The target is Conopressin/conophysin, isoform 2, from Conus monile.

Target sequence: QPTRQCMSCGPDGVGQCVGPSVCCGLGLGCLMGTPETEVCQKENESSVPCAISGRHCGMDNTGNCVADGICCVEDACSFNSLCRVDTDQEDSVSARQELLTLIRRLLVNRQYD

Starting binder: NKMFASKEQQYEFILSIRNSMAEELQKMLSEAPASEVAEEEIEDLKEFQKMTADFQKEFDEWKASQQ

Structure prediction before any mutation:
Amino acid sequence: QPTRQCMSCGPDGVGQCVGPSVCCGLGLGCLMGTPETEVCQKENESSVPCAISGRHCGMDNTGNCVADGICCVEDACSFNSLCRVDTDQEDSVSARQELLTLIRRLLVNRQYD
Amino acid sequence: NKMFASKEQQYEFILSIRNSMAEELQKMLSEAPASEVAEEEIEDLKEFQKMTADFQKEFDEWKASQQ
């Protein structure tokens, strides 16, 4: 049967549930164990599987891009430059600044872990 | 459902992402000309690595408490 999309989560519904306490989105990154992720527990309680939307990534295109620069293959996720927002910024300085922006966001918002 | 049924898996998810982010940034900084690398970038990477190591320690302590 067709697989439904996983529930929306996070500010203004911009994220999608990728785990029972994990919400990821392109402008959001991944929130883990925050109030915004509580709705995702309903996905874990559902017997109906859902699909994470996002372009394919990883080895043999078996994973999905869940946030800017983040590829999840089953229950393993990592940074993957192929998952960055498609832009005309292809030089290494621009890519580095985007990664720094994500890292700085995490350093400021540590409680979102 | 499809991803994280346990707290252990949630910790591993966060660590996998953070470790790969740190590894990629470290690679980018090492490949860039030294004149293009700001000291703040190096300091941010170091702080992020420390935050990740602290989280790894929290995970290890949590695992020990579950036996």

All structures and binding outcomes described here are computed predictions, and none comes from measurement.

## Mutant 1: F4N, M28L

F4N with M28L leaves predicted binding about level, so the starting binder remains the template, the best design so far. In the binder's N-terminal loop, Phe4 lies against target Gly19, Pro20 and Asp75, whereas Asn4 hydrogen-bonds through its backbone to target Asn44. In helix 1, Leu28 keeps methionine's contacts with target Ala95 and Arg96.

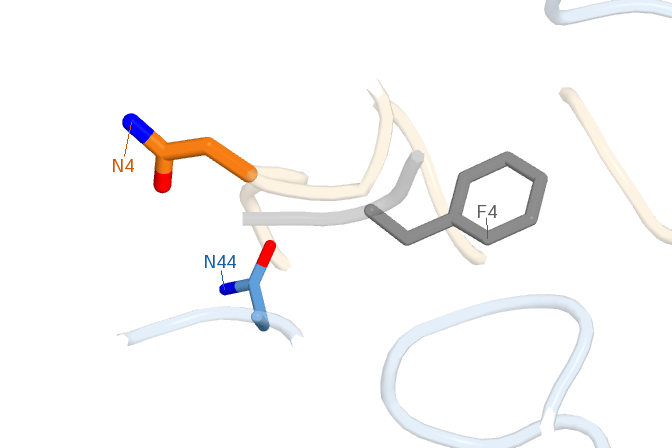
F4N beside target Asn44, with the old side chain gray, the new one orange and the target blue. Dashes in these pictures mark polar contacts in a single prediction; the text follows the consensus of the predictions, so the two can differ.

## Mutant 2: I14L

I14L is neutral in the calculation and is not kept. Leucine preserves this helix 1 position's contact with target Met32 and also reaches Val22, suggesting that either aliphatic shape fits.

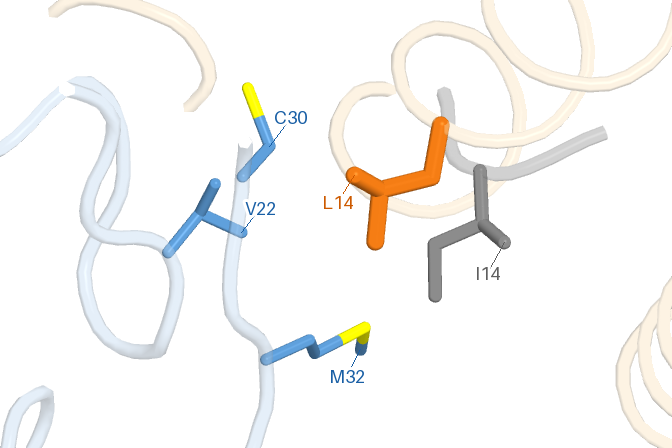
I14L with target Val22, Cys30 and Met32.

## Mutant 3: E47W

E47W makes little difference to predicted binding, and the template stands. Both residues rest on target Leu107 from helix 2, and the larger indole finds no further partner.

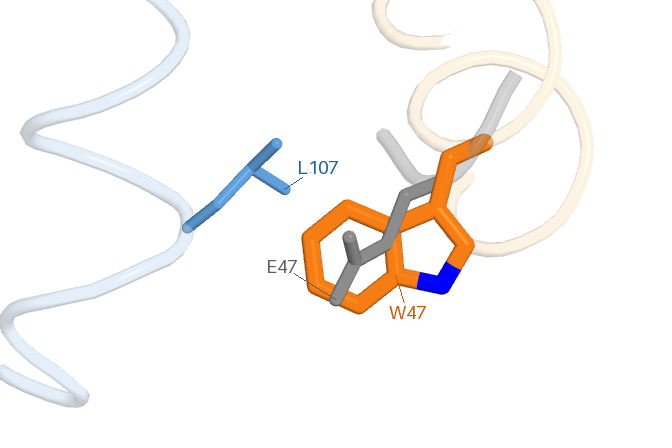
E47W beside target Leu107.

## Mutant 4: M3Y, R18L

M3Y with R18L is disfavored by the calculation and dropped. In the template, loop residue Met3 touches target Val18, Ile52 and Cys72, while Arg18 in helix 1 has no consistent partner. The mutant cannot be placed reliably on the target, so contacts cannot explain the loss.

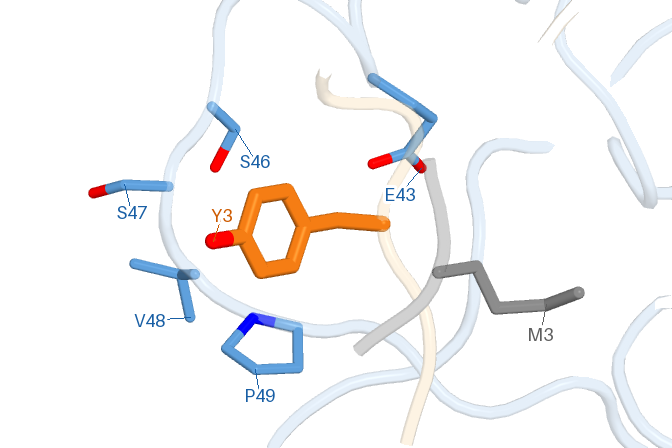
M3Y with target Glu43, Ser46, Ser47, Val48 and Pro49.

## Mutant 5: F48V

F48V probably weakens predicted binding and is set aside. From helix 2, Phe48 spans Ile103, Leu106 and Leu107 on a target helix, but valine reaches only Ile103. It seems too small to cover this hydrophobic patch.

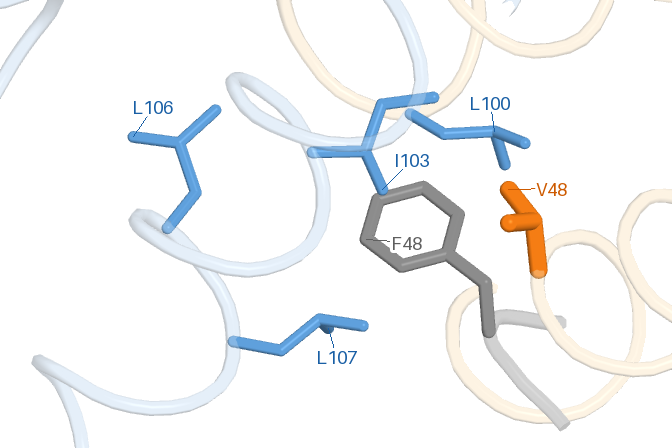
F48V with target Leu100, Ile103, Leu106 and Leu107.

## Mutant 6: A5M, Q10E, F13L

Together, A5M, Q10E and F13L make predicted binding far stronger, and this mutant becomes the template. Where Ala5 only grazes the target, Met5 lies against target Pro20 and Asp75 and bonds through its backbone to Asn44. In helix 1, Glu10 exchanges glutamine's contact with target Met32 for Pro20 and Ser21, hydrogen-bonding to the serine's side chain and backbone. Leu13 retains target Val18, Val22 and Cys77, trading Cys30 and Cys72 for Ala76.

Added nonpolar surface and a good hydrogen-bond acceptor plausibly secure the target loop around Pro20, though no single edit can be credited.

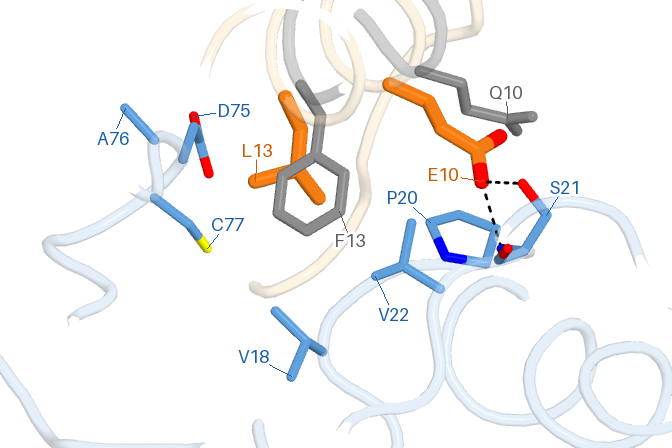
F13L and Q10E with target Val18, Pro20, Ser21, Val22 and Asp75 to Cys77.

## Mutant 7: L13M, I14V

L13M with I14V is computed to be on a par with the template, which stays. Met13 touches target Asp75 instead of Ala76 while keeping Val18, Val22 and Cys77. The shorter Val14 retains target Met32 but loses Val22. Both positions appear to tolerate modest hydrophobic exchanges.

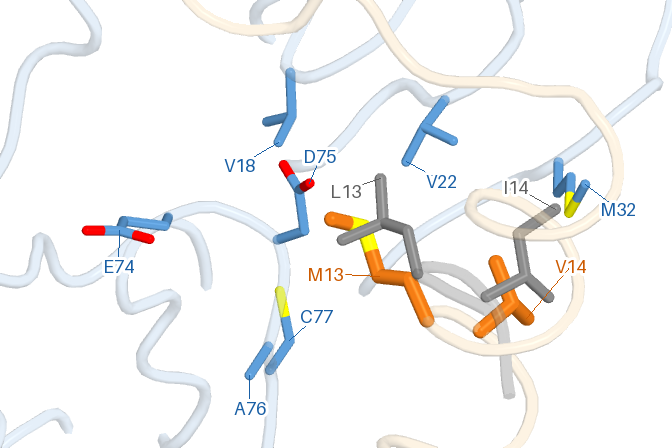
L13M and I14V with target Val18, Val22, Met32 and Glu74 to Cys77.

## Mutant 8: E10Q, S20E

E10Q and S20E give weaker predicted binding and are discarded. Gln10 bonds to the backbone of target Ser21 and Val22 but loses the serine's side chain. Glu20, in helix 1, keeps serine's bond to the backbone of target Phe79, touching that residue instead of Ser78. The binder also shifts, and its Met5 leaves target Pro20 and Asn44. Either edit could be responsible.

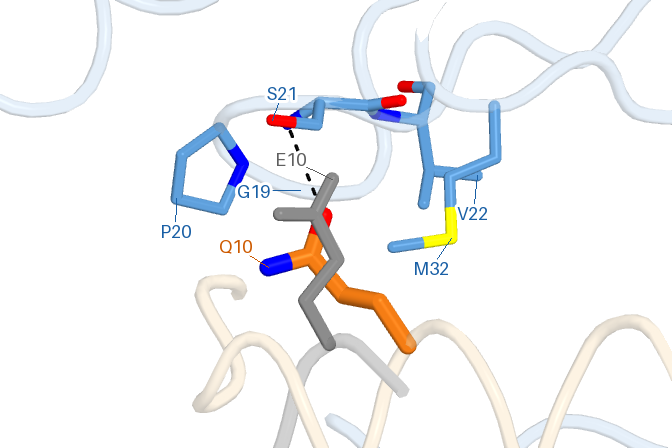
E10Q with target Gly19 to Val22 and Met32.

## Mutant 9: K2S

K2S is favored by the calculation and enters the template. Lys2 only brushes target Pro49, and Ser2 has no lasting partner, so direct contacts do not explain the gain. The effect may be indirect, since binder Met5 now reaches target Gly19, and binder Gln9 and Leu13 settle against target Asp75.

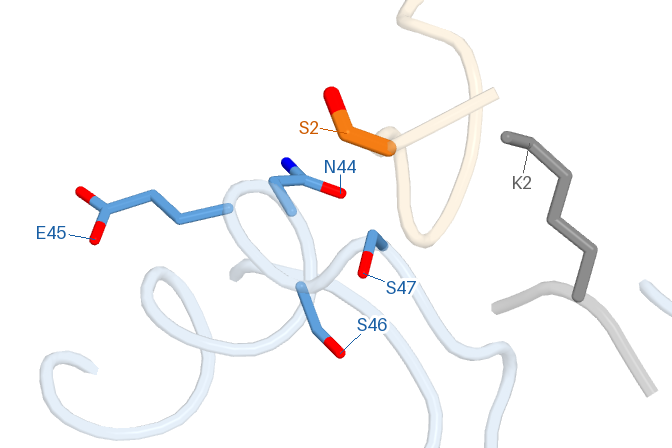
K2S with target Asn44 to Ser47.

## Mutant 10: F4Q, S16L, D44E

With F4Q, S16L and D44E, predicted binding is weaker, and the template is retained. Its Phe4 nestles among target Cys6, Cys17 to Pro20, Glu43, Asn44 and Cys50, whereas Gln4 hardly meets the target. Leu16 gains nonpolar contacts, including target Ile70, but lacks the hydroxyl that bonds to the Cys77 backbone. In helix 2, Glu44 preserves the salt bridge to target Arg104. The losses at binder positions 4 and 16 are plausible causes, though neither is isolated.

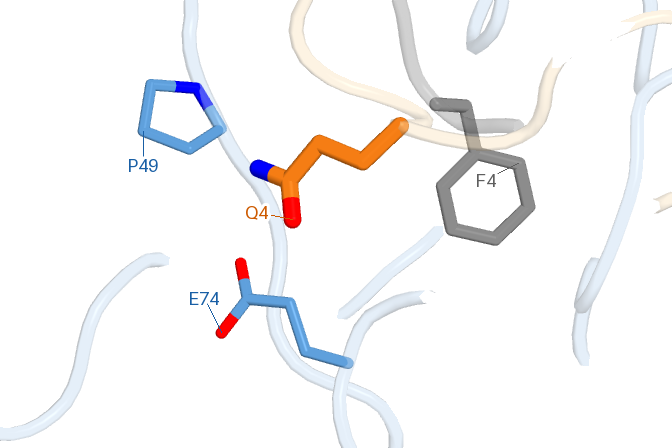
F4Q with target Pro49 and Glu74.

## Mutant 11: M3G, E40W, D44E

The combination of M3G, E40W and D44E is disfavored by the calculation and not adopted. Replacing residues that scarcely engage the target, Gly3 forms a backbone hydrogen bond with target Asn44, and Trp40 in helix 2 meets target Gln97 and Leu100. Glu44 still pairs with target Arg104. These contacts do not explain the decline, although glycine may loosen the loop, and binder Leu13 loses target Asp75 and Ala76.

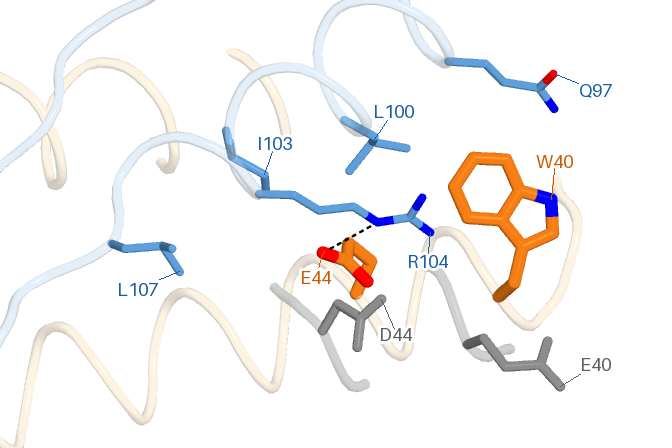
D44E and E40W with target Gln97, Leu100, Ile103, Arg104 and Leu107.

## Mutant 12: E47M

E47M leaves predicted binding essentially unchanged and is not carried forward. Methionine touches target Leu107 just as glutamate and tryptophan do, so extra hydrophobicity seems to offer little here.

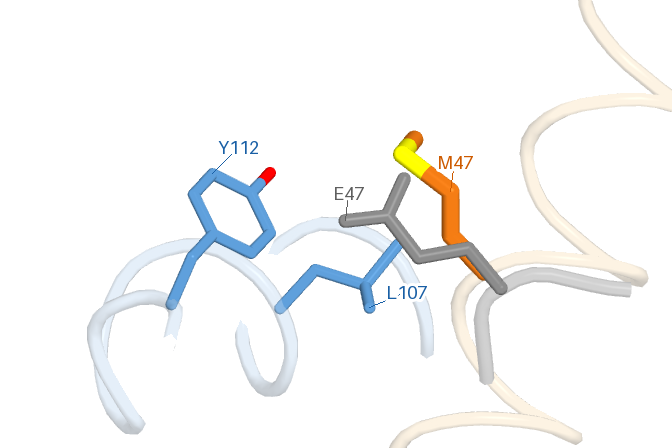
E47M with target Leu107 and Tyr112.

## Mutant 13: F4H, E10D, M28F

F4H, E10D and M28F are slightly favored by the calculation and form the next template. His4 replaces phenylalanine's broad packing with hydrogen bonds to target Asn44 and Ser46, suggesting that this packing is dispensable. The shorter Asp10 holds the side chain of target Ser21 but not its backbone. Phe28 adds target Ser92 to the contacts with Ala95, Arg96 and Leu99. The edits' separate contributions are unresolved.

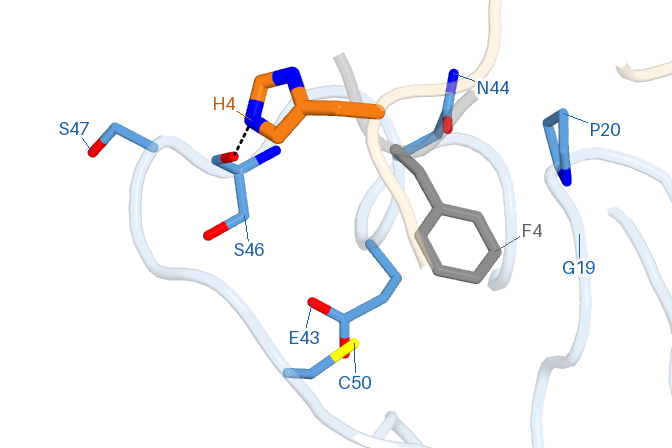
F4H with target Gly19, Pro20, Glu43, Asn44, Ser46, Ser47 and Cys50.

## Mutant 14: D10E, D44T

D10E with D44T makes predicted binding slightly stronger, and both edits are kept. Glu10 regains the bond to the backbone of target Ser21, presumably through its longer reach. Thr44 gives up the salt bridge to target Arg104 and rests against Leu100, which may suit its methyl group. Either change could supply the gain.

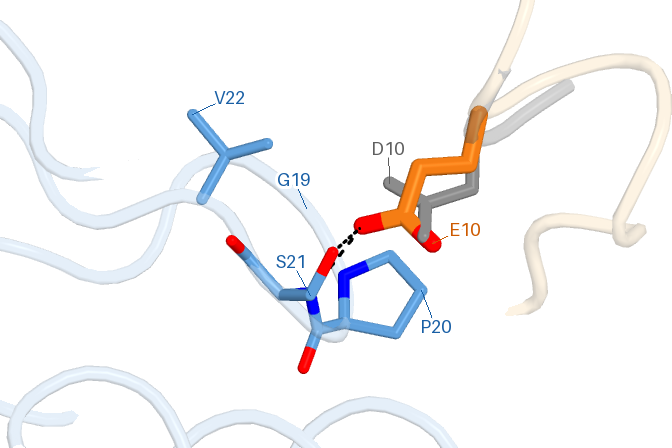
D10E with target Gly19 to Val22.

## Mutant 15: H4N, F28L, E40D

H4N, F28L and E40D have no clear net effect in the calculation, so the template holds. Asn4 bonds to target Asn44 where histidine bonds to Ser46. Leu28 keeps target Ala95 and Arg96 but loses Ser92 and Leu99, and Asp40 maintains glutamate's salt bridge to target Arg104.

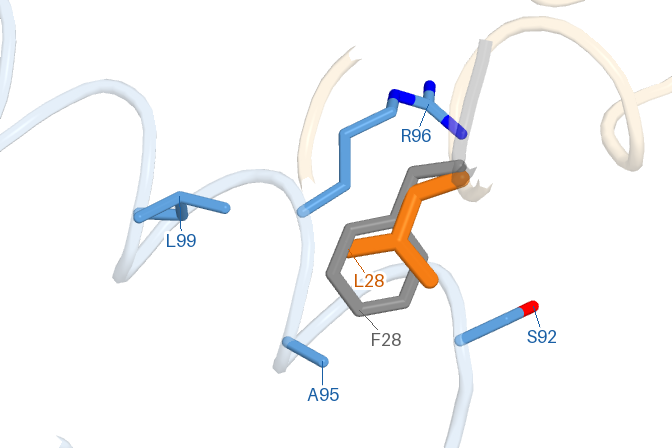
F28L with target Ser92, Ala95, Arg96 and Leu99.

## Mutant 16: R18Y, F28M

R18Y and F28M yield slightly stronger predicted binding and pass into the template. Tyr18 stays against target Met32 without arginine's salt bridge to Asp113, and Met28 keeps all of phenylalanine's partners except target Ser92. The small gain may arise elsewhere, as binder Ile14, Met21 and Leu29 pick up target Tyr112, Ile70 and Arg96, respectively.

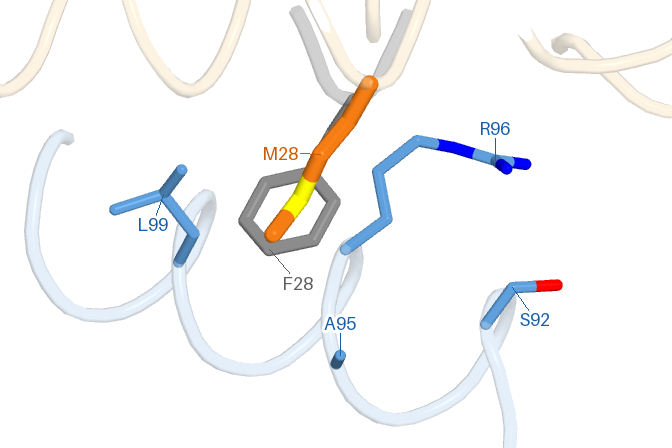
F28M with target Ser92, Ala95, Arg96 and Leu99.

## Mutant 17: Y18M, F55K, D60E

Y18M, F55K and D60E weaken predicted binding and are rejected. Met18 only skims target Met32, against which tyrosine rests. In helix 2, Lys55 loses phenylalanine's contact with target Tyr112, while position 60 has no stable partner before or after. Lost aromatic packing is a plausible cause, but the edits are not tested separately.

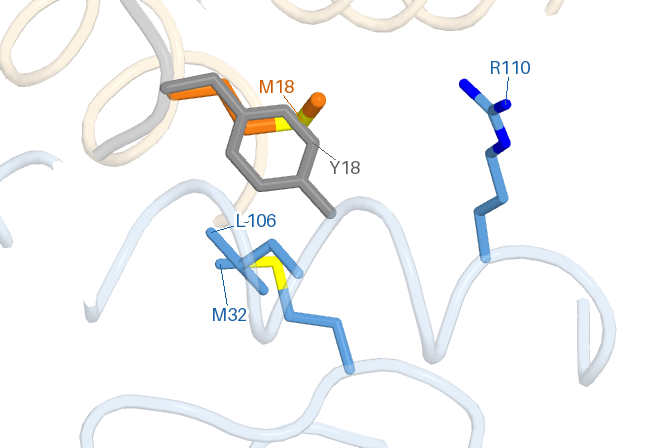
Y18M with target Met32, Leu106 and Arg110.

## Mutant 18: H4N, Y18R

H4N with Y18R is neither favored nor disfavored by the calculation, leaving the template in place. Asn4 adds hydrogen bonds to the backbone of target Asn44 and Ser46. Arg18 makes only glancing contact with target Met32 and Gln111, which suggests that tyrosine's packing is not essential.

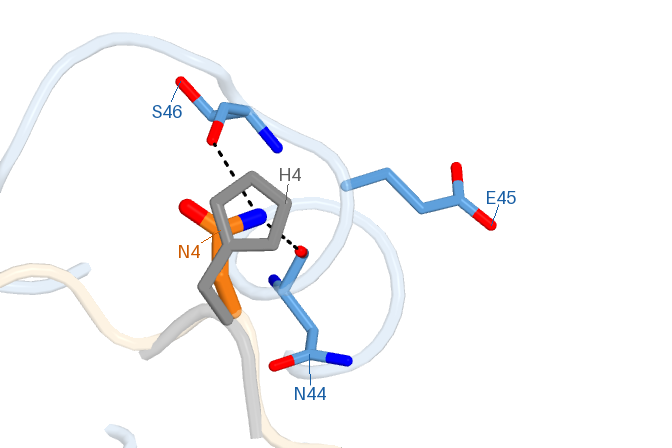
H4N with target Asn44, Glu45 and Ser46.

## Mutant 19: H4N

H4N alone leaves predicted binding much the same and is not retained. Asn4 keeps histidine's bond to target Asn44 and again engages the backbone of Asn44 and Ser46. These bonds may merely replace bonds to water, or be offset as binder Leu13 loses target Val18 and Val22.

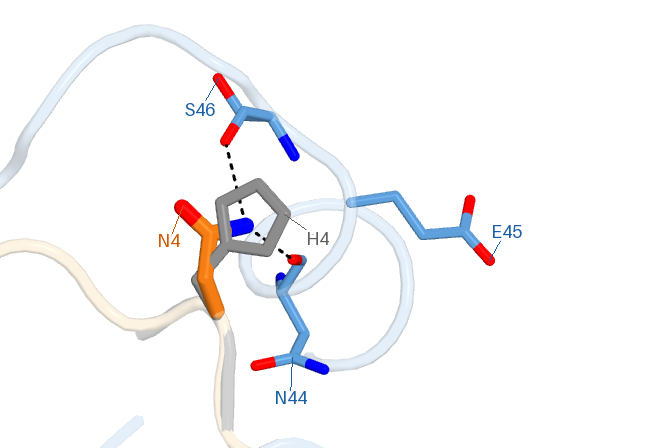
H4N beside target Asn44, Glu45 and Ser46.

## What the target wants from a binder

Mutant 16 is the best design overall, with far stronger predicted binding than the start and a confidently modelled interface. It carries K2S, F4H, A5M, Q10E, F13L, R18Y and D44T.

Final binder: NSMHMSKEQEYELILSIYNSMAEELQKMLSEAPASEVAEEEIETLKEFQKMTADFQKEFDEWKASQQ

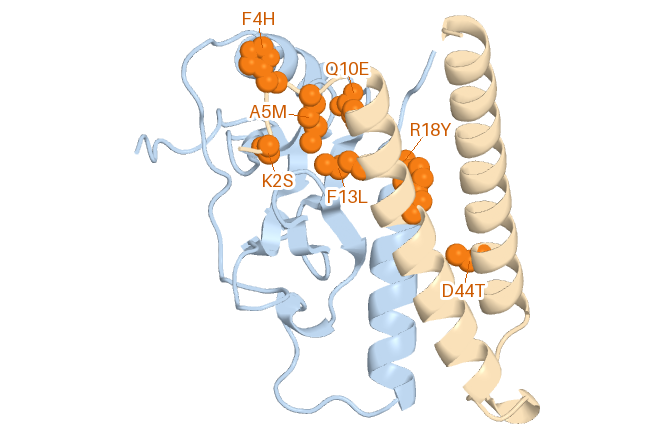
The final complex, with the target pale blue, the binder pale orange and side chains that differ from the start as orange spheres.

Against the target's strands and loops, the predictions most favor binder Met5, Glu10 and Leu13 as a group: nonpolar side chains on target Pro20, Val18 and Val22, and a carboxylate at Ser21. Nearby, binder positions 13 and 14 accept modest hydrophobic swaps, while Ser16 and Ser20 bond to the target backbone at Cys77 and Phe79. In the binder's loop, serine is preferred to lysine at position 2, and position 4 accommodates histidine, asparagine or phenylalanine.

Along the target helix from Ala95 to Leu107, the favored designs provide hydrophobic cover through binder Met21 and Leu25, both unvaried, together with Met28 and Phe48. Binder Glu40 and Glu41 pair with target Arg104 and Arg96, whereas binder position 44 can do without a charge and position 47 is permissive.

The predictions probably disfavor shrinking binder Phe48. On the evidence of combined edits only, they also argue against tyrosine or glycine at position 3, glutamine at 4 or 10, larger residues at 16 or 20, glutamate at 44 and lysine at 55.